# Minibinder mutations against a putative MarR family transcriptional regulator

The target is a putative MarR family transcriptional regulator from Micrococcales.

Target sequence: METTSTDAHTAGGAPDLGALAVELRLACMRISRRVRFESTDDQLPPHQFSVLARLDAGVSTPGGLAAVERVSAPSMTRTVAALTQAGLVDRQPHPSDGRQVLLTLTPRGRRLLRDVRARRDLWMSVRLAELDAADVHLLAQAAPLLARVAAQ

Starting binder sequence: SLDAEYDLLIAIFDQQMKIITAIVENMTPKAAKEMKKLKKKLKKLRKEVKKGKKEGKYSKKDLDKIFRKAADEIYAILEGDKKEKEKEEAEKQ

Structure prediction before any mutation:
Amino acid sequence: METTSTDAHTAGGAPDLGALAVELRLACMRISRRVRFESTDDQLPPHQFSVLARLDAGVSTPGGLAAVERVSAPSMTRTVAALTQAGLVDRQPHPSDGRQVLLTLTPRGRRLLRDVRARRDLWMSVRLAELDAADVHLLAQAAPLLARVAAQ
Amino acid sequence: SLDAEYDLLIAIFDQQMKIITAIVENMTPKAAKEMKKLKKKLKKLRKEVKKGKKEGKYSKKDLDKIFRKAADEIYAILEGDKKEKEKEEAEKQ
Repeated sequence: METTSTDAHTAGGAPDLGALAVELRLACMRISRRVRFESTDDQLPPHQFSVLARLDAGVSTPGGLAAVERVSAPSMTRTVAALTQAGLVDRQPHPSDGRQVLLTLTPRGRRLLRDVRARRDLWMSVRLAELDAADVHLLAQAAPLLARVAAQ
Repeated sequence: SLDAEYDLLIAIFDQQMKIITAIVENMTPKAAKEMKKLKKKLKKLRKEVKKGKKEGKYSKKDLDKIFRKAADEIYAILEGDKKEKEKEEAEKQ
């Protein structure tokens, strides 16, 4: 059966997985960049925003942050210092290991994270409305699959 | 189907109104005022689209035009808020 306006040809009915992998990777990267560019009003660099998101998700030590962000410990120390100076993150001694620090979002940090996410969602809602309803339905089915692909 | 297109636009307006309520508290006063006015316009447009669905009034092209006008306003307010905050930050430097 021929696919309609989006993917005109697949040999034997099975998708070309190599081409699909490339197209999905590029599309996701472009959406992510457009979401940041078109919607953000914050002065926060992407790597600093990413740290706030990790803290919100429960990663609470500089070592854990460096690991998940795949950066060096000195680099993360500088990022945390900048976020602390901006009033977005608090540092406290770790309750069970005083050699470690516990990082938490401040109320201002939580508000910034919430605001940036809402603006990105608002922008995305506009882009989804430019599709017809059938295509939005396909994306709704695909979204949990993409989340699974991205999961660790 | 055209009914699905109406339903999509109504759902999008509902979602946008909820998001706007959440973000206005962190906008500049000017942008917040503009977003609150836009929220009222979205509420009116939602009612018009819902009535139009019952009456079969709008084509897909008509629905797209209604949405694009609202979308342009969203983009303009977000950009204005961004520029005003950048100006305020620069003045603190």

Every structure and binding outcome described here is computed rather than measured.

## Binder helix 3 against the target

Trial 1. L78, in binder helix 3, rests against target R119. In terms of predicted binding, is L78Y an improvement or a regression over the starting design?

Result: A regression. The tyrosine cannot be placed with confidence, so its contacts offer no explanation. One possibility is that a rigid ring does not fit the space that leucine occupies. The starting design remains the current lead.

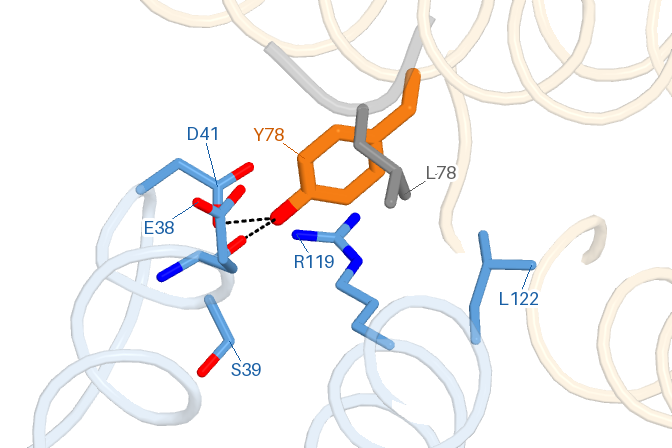
L78Y with target E38, S39, D41, R119 and L122, showing the old side chain in gray, the new one in orange and the target's residues in blue. These views use one predicted model apiece and draw its polar contacts as dashes; only those that persist from model to model count as bonds in the text.

Trial 2. D64, also in binder helix 3, makes no consistent contact with the target. Is the D64K variant predicted to lose affinity?

Result: No, it is predicted to gain a great deal. K64 hydrogen bonds to the backbone of target A129 and L131, where a helix gives way to a loop. Backbone carbonyls at the end of a helix are good partners for a lysine, and the acidic target residues E130 and D132 probably also favor a positive neighbor over a negative one. Elsewhere, binder Y75 gains contact with target L122, while binder Q16 loses its packing against L122 and its hydrogen bond to target S125. The D64K variant becomes the current lead, and the mutation is carried forward.

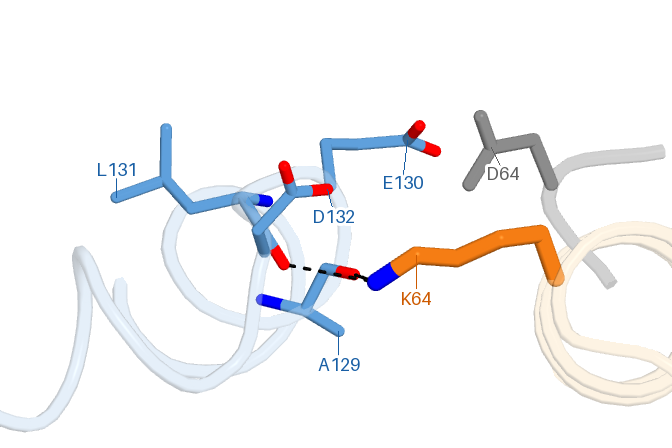
D64K with target A129, E130, L131 and D132.

## Target R114, target D41 and binder helix 2

Trial 3. A22, in binder helix 1, sits against target R114. Is A22Y expected to be harmful or helpful to the complex?

Result: Neither; the prediction is roughly neutral. Y22 keeps the contact with R114 and also reaches target A118. There appears to be room for a large ring, though the added contact may be too exposed to contribute much. The current lead keeps A22.

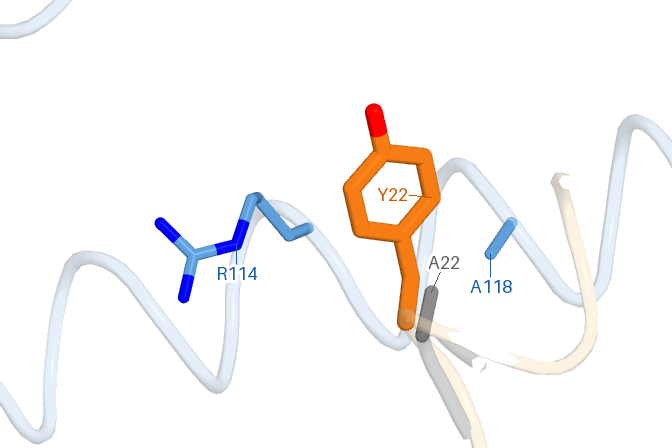
A22Y with target R114 and A118.

Trial 4. K82, in binder helix 3, touches target D41 in the starting design but has no stable partner in the current lead. Is K82R likely to improve, impair or maintain modelled binding?

Result: It likely maintains it. R82 also finds no lasting contact. Both side chains are long, flexible and positive, so any loose attraction to target D41 is probably similar. K82 stays.

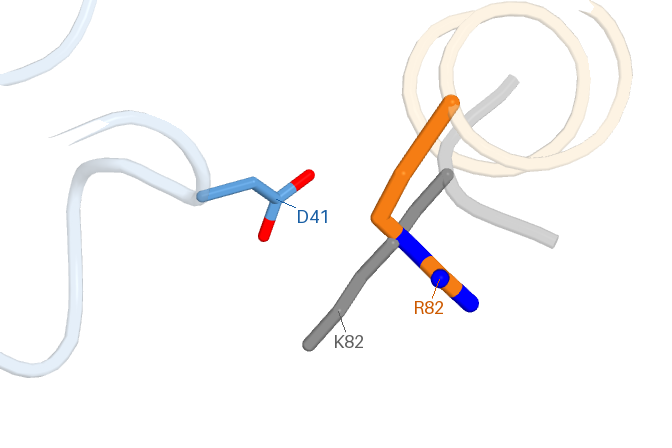
K82R with target D41.

Trial 5. K36 lies in binder helix 2 and has no regular contact with the target. Does K36R improve predicted binding?

Result: No, it is roughly neutral. R36 does not engage the target either. A mutation that preserves charge away from the interface presumably changes little that the target encounters, and it is not carried forward.

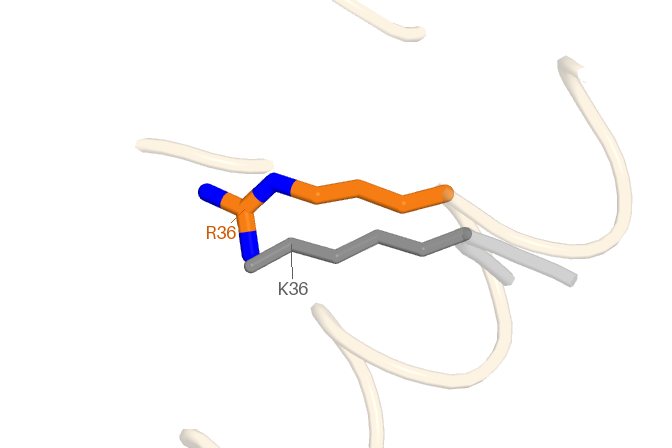
K36R, with no target residue near enough to be drawn.

## Along the target from L122 to V136

Trial 6. L8, in binder helix 1, nestles against target A133 and V136. How does L8A affect predicted binding compared with the current lead?

Result: It probably underperforms the current lead. A8 only grazes A133 and no longer reaches V136. These target side chains are small and nonpolar, so the binder likely needs the reach of a leucine to cover them. L8 is retained.

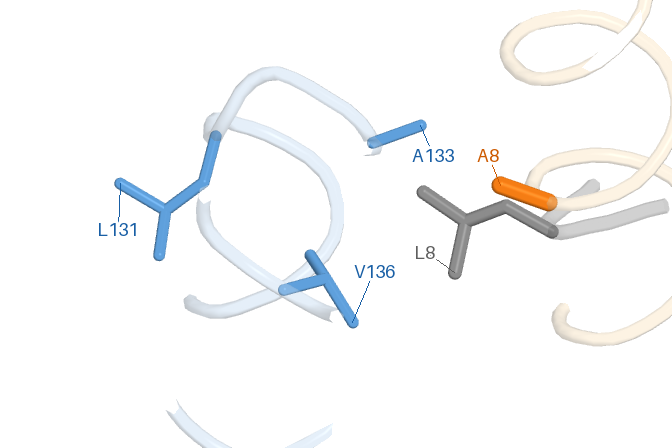
L8A with target L131, A133 and V136.

Trial 7. In the current lead, Q16 of binder helix 1 only brushes target L122, S125 and V126. For computed binding, is Q16A an improvement or a regression?

Result: Neither; it performs on par. A16 has no persistent target contact, and binder I74 loses its packing against target L122. The glutamine seems to contribute little in this design, which would explain why shortening it costs so little. The current lead is unchanged.

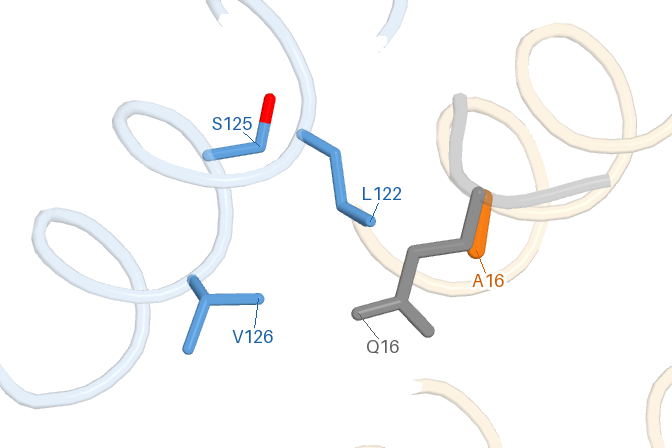
Q16A with target L122, S125 and V126.

Trial 8. Y75, in binder helix 3, lies against target L122 and V126. Is the Y75M variant expected to lose affinity for the target?

Result: Yes, predicted affinity is lost. M75 gives up those contacts and makes only glancing contact with target E38. Binder Q16 regains its packing against L122, but this does not make up the difference. The broad tyrosine ring probably covers this nonpolar patch better than a slender, flexible methionine can. Y75 stays.

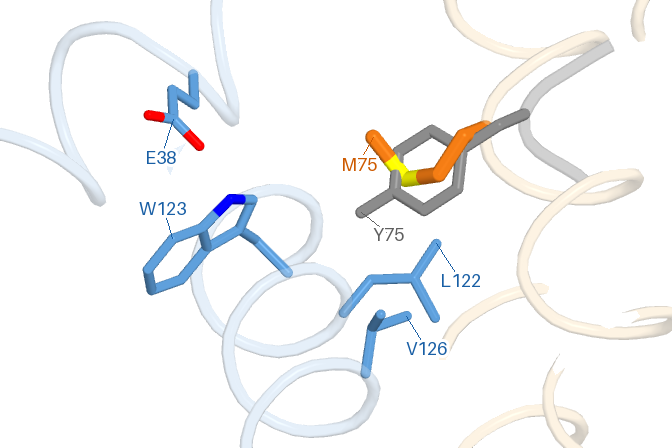
Y75M with target E38, L122, W123 and V126.

## Around target R119 and E130

Trial 9. D81, in binder helix 3, has only faint contact with target R119 in the current lead. Is D81H harmful or helpful to the modelled complex?

Result: Neither; it is roughly neutral. H81 lightly touches target D41 and R119, and binder K85 no longer sits close to the like charge of R119. Losing an attractive negative charge and easing a repulsion may cancel out, or both effects may simply be small. The current lead keeps D81.

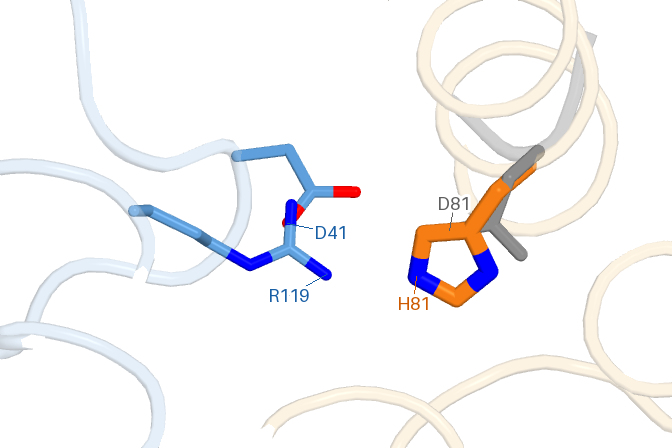
D81H with target D41 and R119.

Trial 10. R68, in binder helix 3, forms a salt bridge with target E130. Should R68K be expected to improve, impair or maintain binding?

Result: It likely maintains predicted binding. K68 loses the salt bridge and settles on no other partner, so that pairing appears dispensable. Surface salt bridges compete with water, and lysine still supplies a positive charge near this acidic stretch of the target. R68 stays.

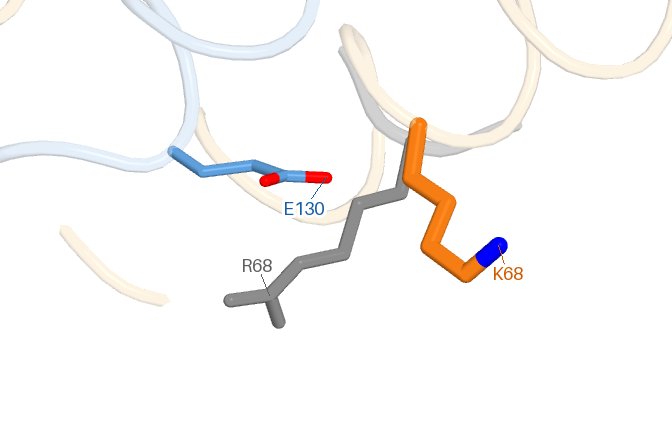
R68K with target E130.

## The face of binder helix 1

Trial 11. Binder L8 still contacts target A133 and V136 in the current lead. Does L8G improve computed binding to the target?

Result: No, it makes predicted binding far worse. G8 has no dependable contact with the target. The order of leucine, then alanine, then glycine fits a progressive loss of nonpolar packing. Glycine also tends to destabilize helices, which may add to the penalty. L8 is kept.

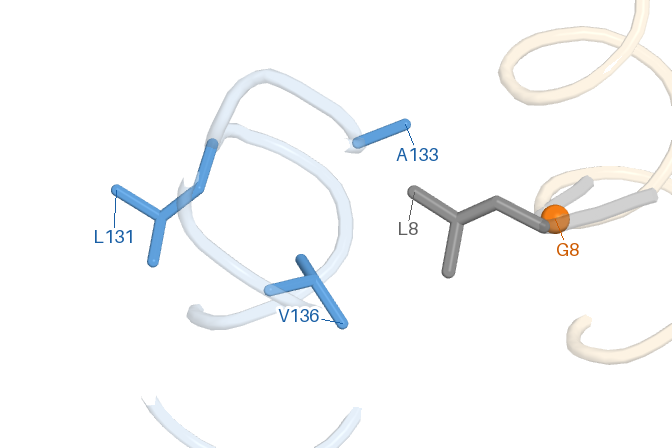
L8G with target L131, A133 and V136.

Trial 12. I19, in binder helix 1, fits against target A118, D121 and L122. How does the I19M variant compare with the current lead in modelled binding?

Result: It probably matches the current lead. M19 contacts the same target residues, and binder Q16 again packs against L122. The site seems to accept either a branched or an unbranched nonpolar side chain of about this size. I19 stays.

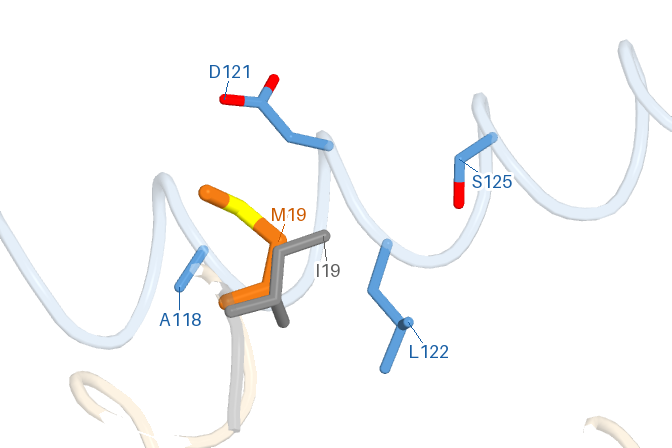
I19M with target A118, D121, L122 and S125.

Trial 13. Binder Q16 makes only marginal contact with target L122, S125 and V126 in the current lead. In terms of predicted binding, is Q16F an improvement or a regression?

Result: An improvement. F16 packs against L122 and V126, the same nonpolar patch that binder Y75 touches. Binder Q15 also gains a hydrogen bond to target S125, and binder F67 gains contact with target E130. Since glutamine and alanine perform alike here, the gain probably comes from a large hydrophobic ring covering surface that neither covers well. Q16F joins D64K in the current lead.

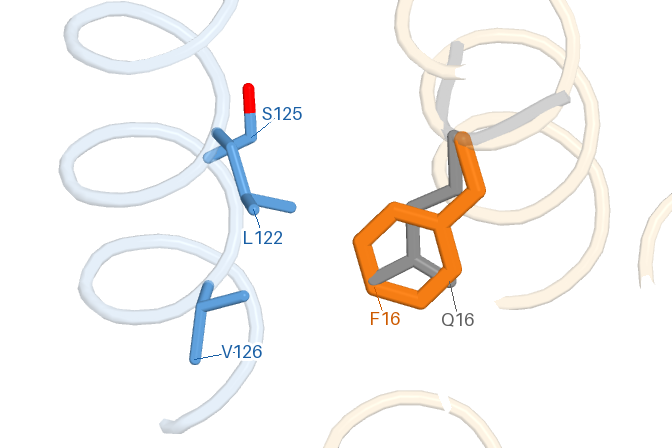
Q16F with target L122, S125 and V126.

## The target's L131–D132 loop and the loop after binder helix 1

Trial 14. K64, in binder helix 3, donates hydrogen bonds to the backbone of target A129 and L131. Is the K64R variant predicted to lose affinity?

Result: No, predicted affinity is preserved. R64 keeps those bonds, adds one to the backbone of target E130 and forms a salt bridge with target D132. The extra contacts bring no clear gain, which suggests that a positive hydrogen bond donor reaching this backbone already supplies most of the benefit. K64 stays.

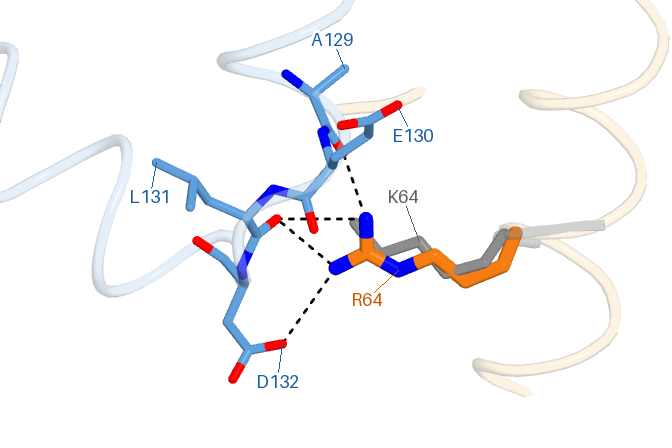
K64R with target A129, E130, L131 and D132.

Trial 15. E25, in the loop after binder helix 1, leans on target R111 and forms a salt bridge with target R114. Is E25Q expected to harm or help the complex?

Result: Neither; the prediction is roughly neutral. Q25 hydrogen bonds to R114 and no longer packs against R111. A neutral polar contact seems able to stand in for the charged one here. The current lead keeps E25.

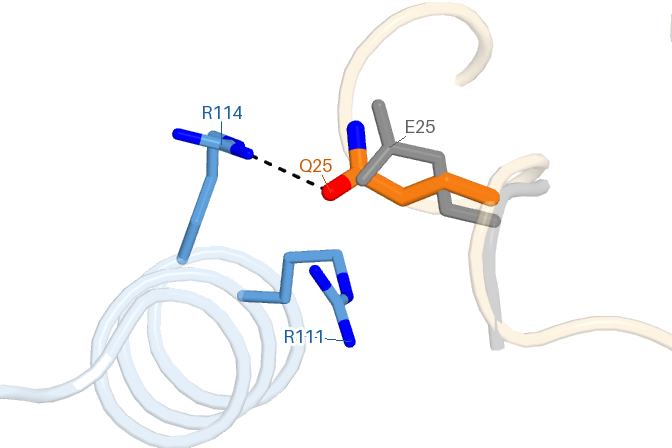
E25Q with target R111 and R114.

## The interface as a whole

The best design overall is D64K/Q16F. It is predicted to bind far better than the starting design, and its interface is modelled with confidence.

Final binder sequence: SLDAEYDLLIAIFDQFMKIITAIVENMTPKAAKEMKKLKKKLKKLRKEVKKGKKEGKYSKKDLKKIFRKAADEIYAILEGDKKEKEKEEAEKQ

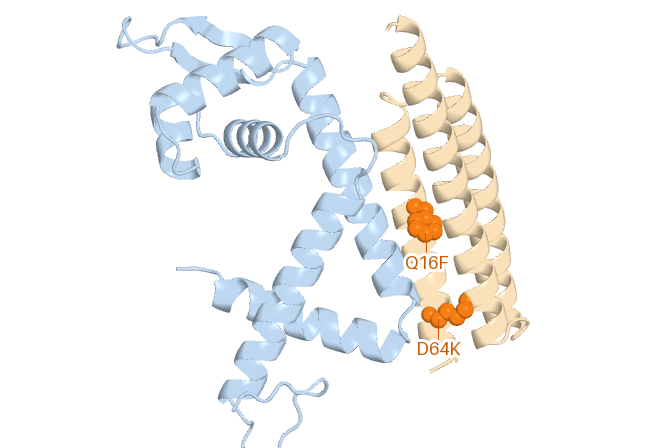
The whole final complex, with the target in pale blue, the binder in pale orange and the side chains changed by D64K/Q16F as orange spheres.

The predictions favor a binder that uses helices 1 and 3 to cover the target's nonpolar surface from A118 to V136. At its center, target L122 and V126 are best served by aromatic rings at binder positions 16 and 75. Binder position 8 favors a substantial hydrophobic side chain, such as leucine, against target A133 and V136, while position 19 accepts isoleucine or methionine. Binder I12, F67, A71 and I74 add to the modelled packing, although no trial tests them directly.

Among the polar positions, the clearest preference is for lysine or arginine at binder position 64, within reach of the target backbone at A129 and L131. The mutations tried at binder positions 22, 25, 36, 68, 81 and 82 make little predicted difference, even when they add a contact or remove a salt bridge.

The predictions disfavor aspartate at binder position 64, methionine at 75, tyrosine in place of L78, and alanine or especially glycine at 8. They favor keeping the hydrophobic surface well covered and placing a positive side chain where the target's helix turns into its acidic loop.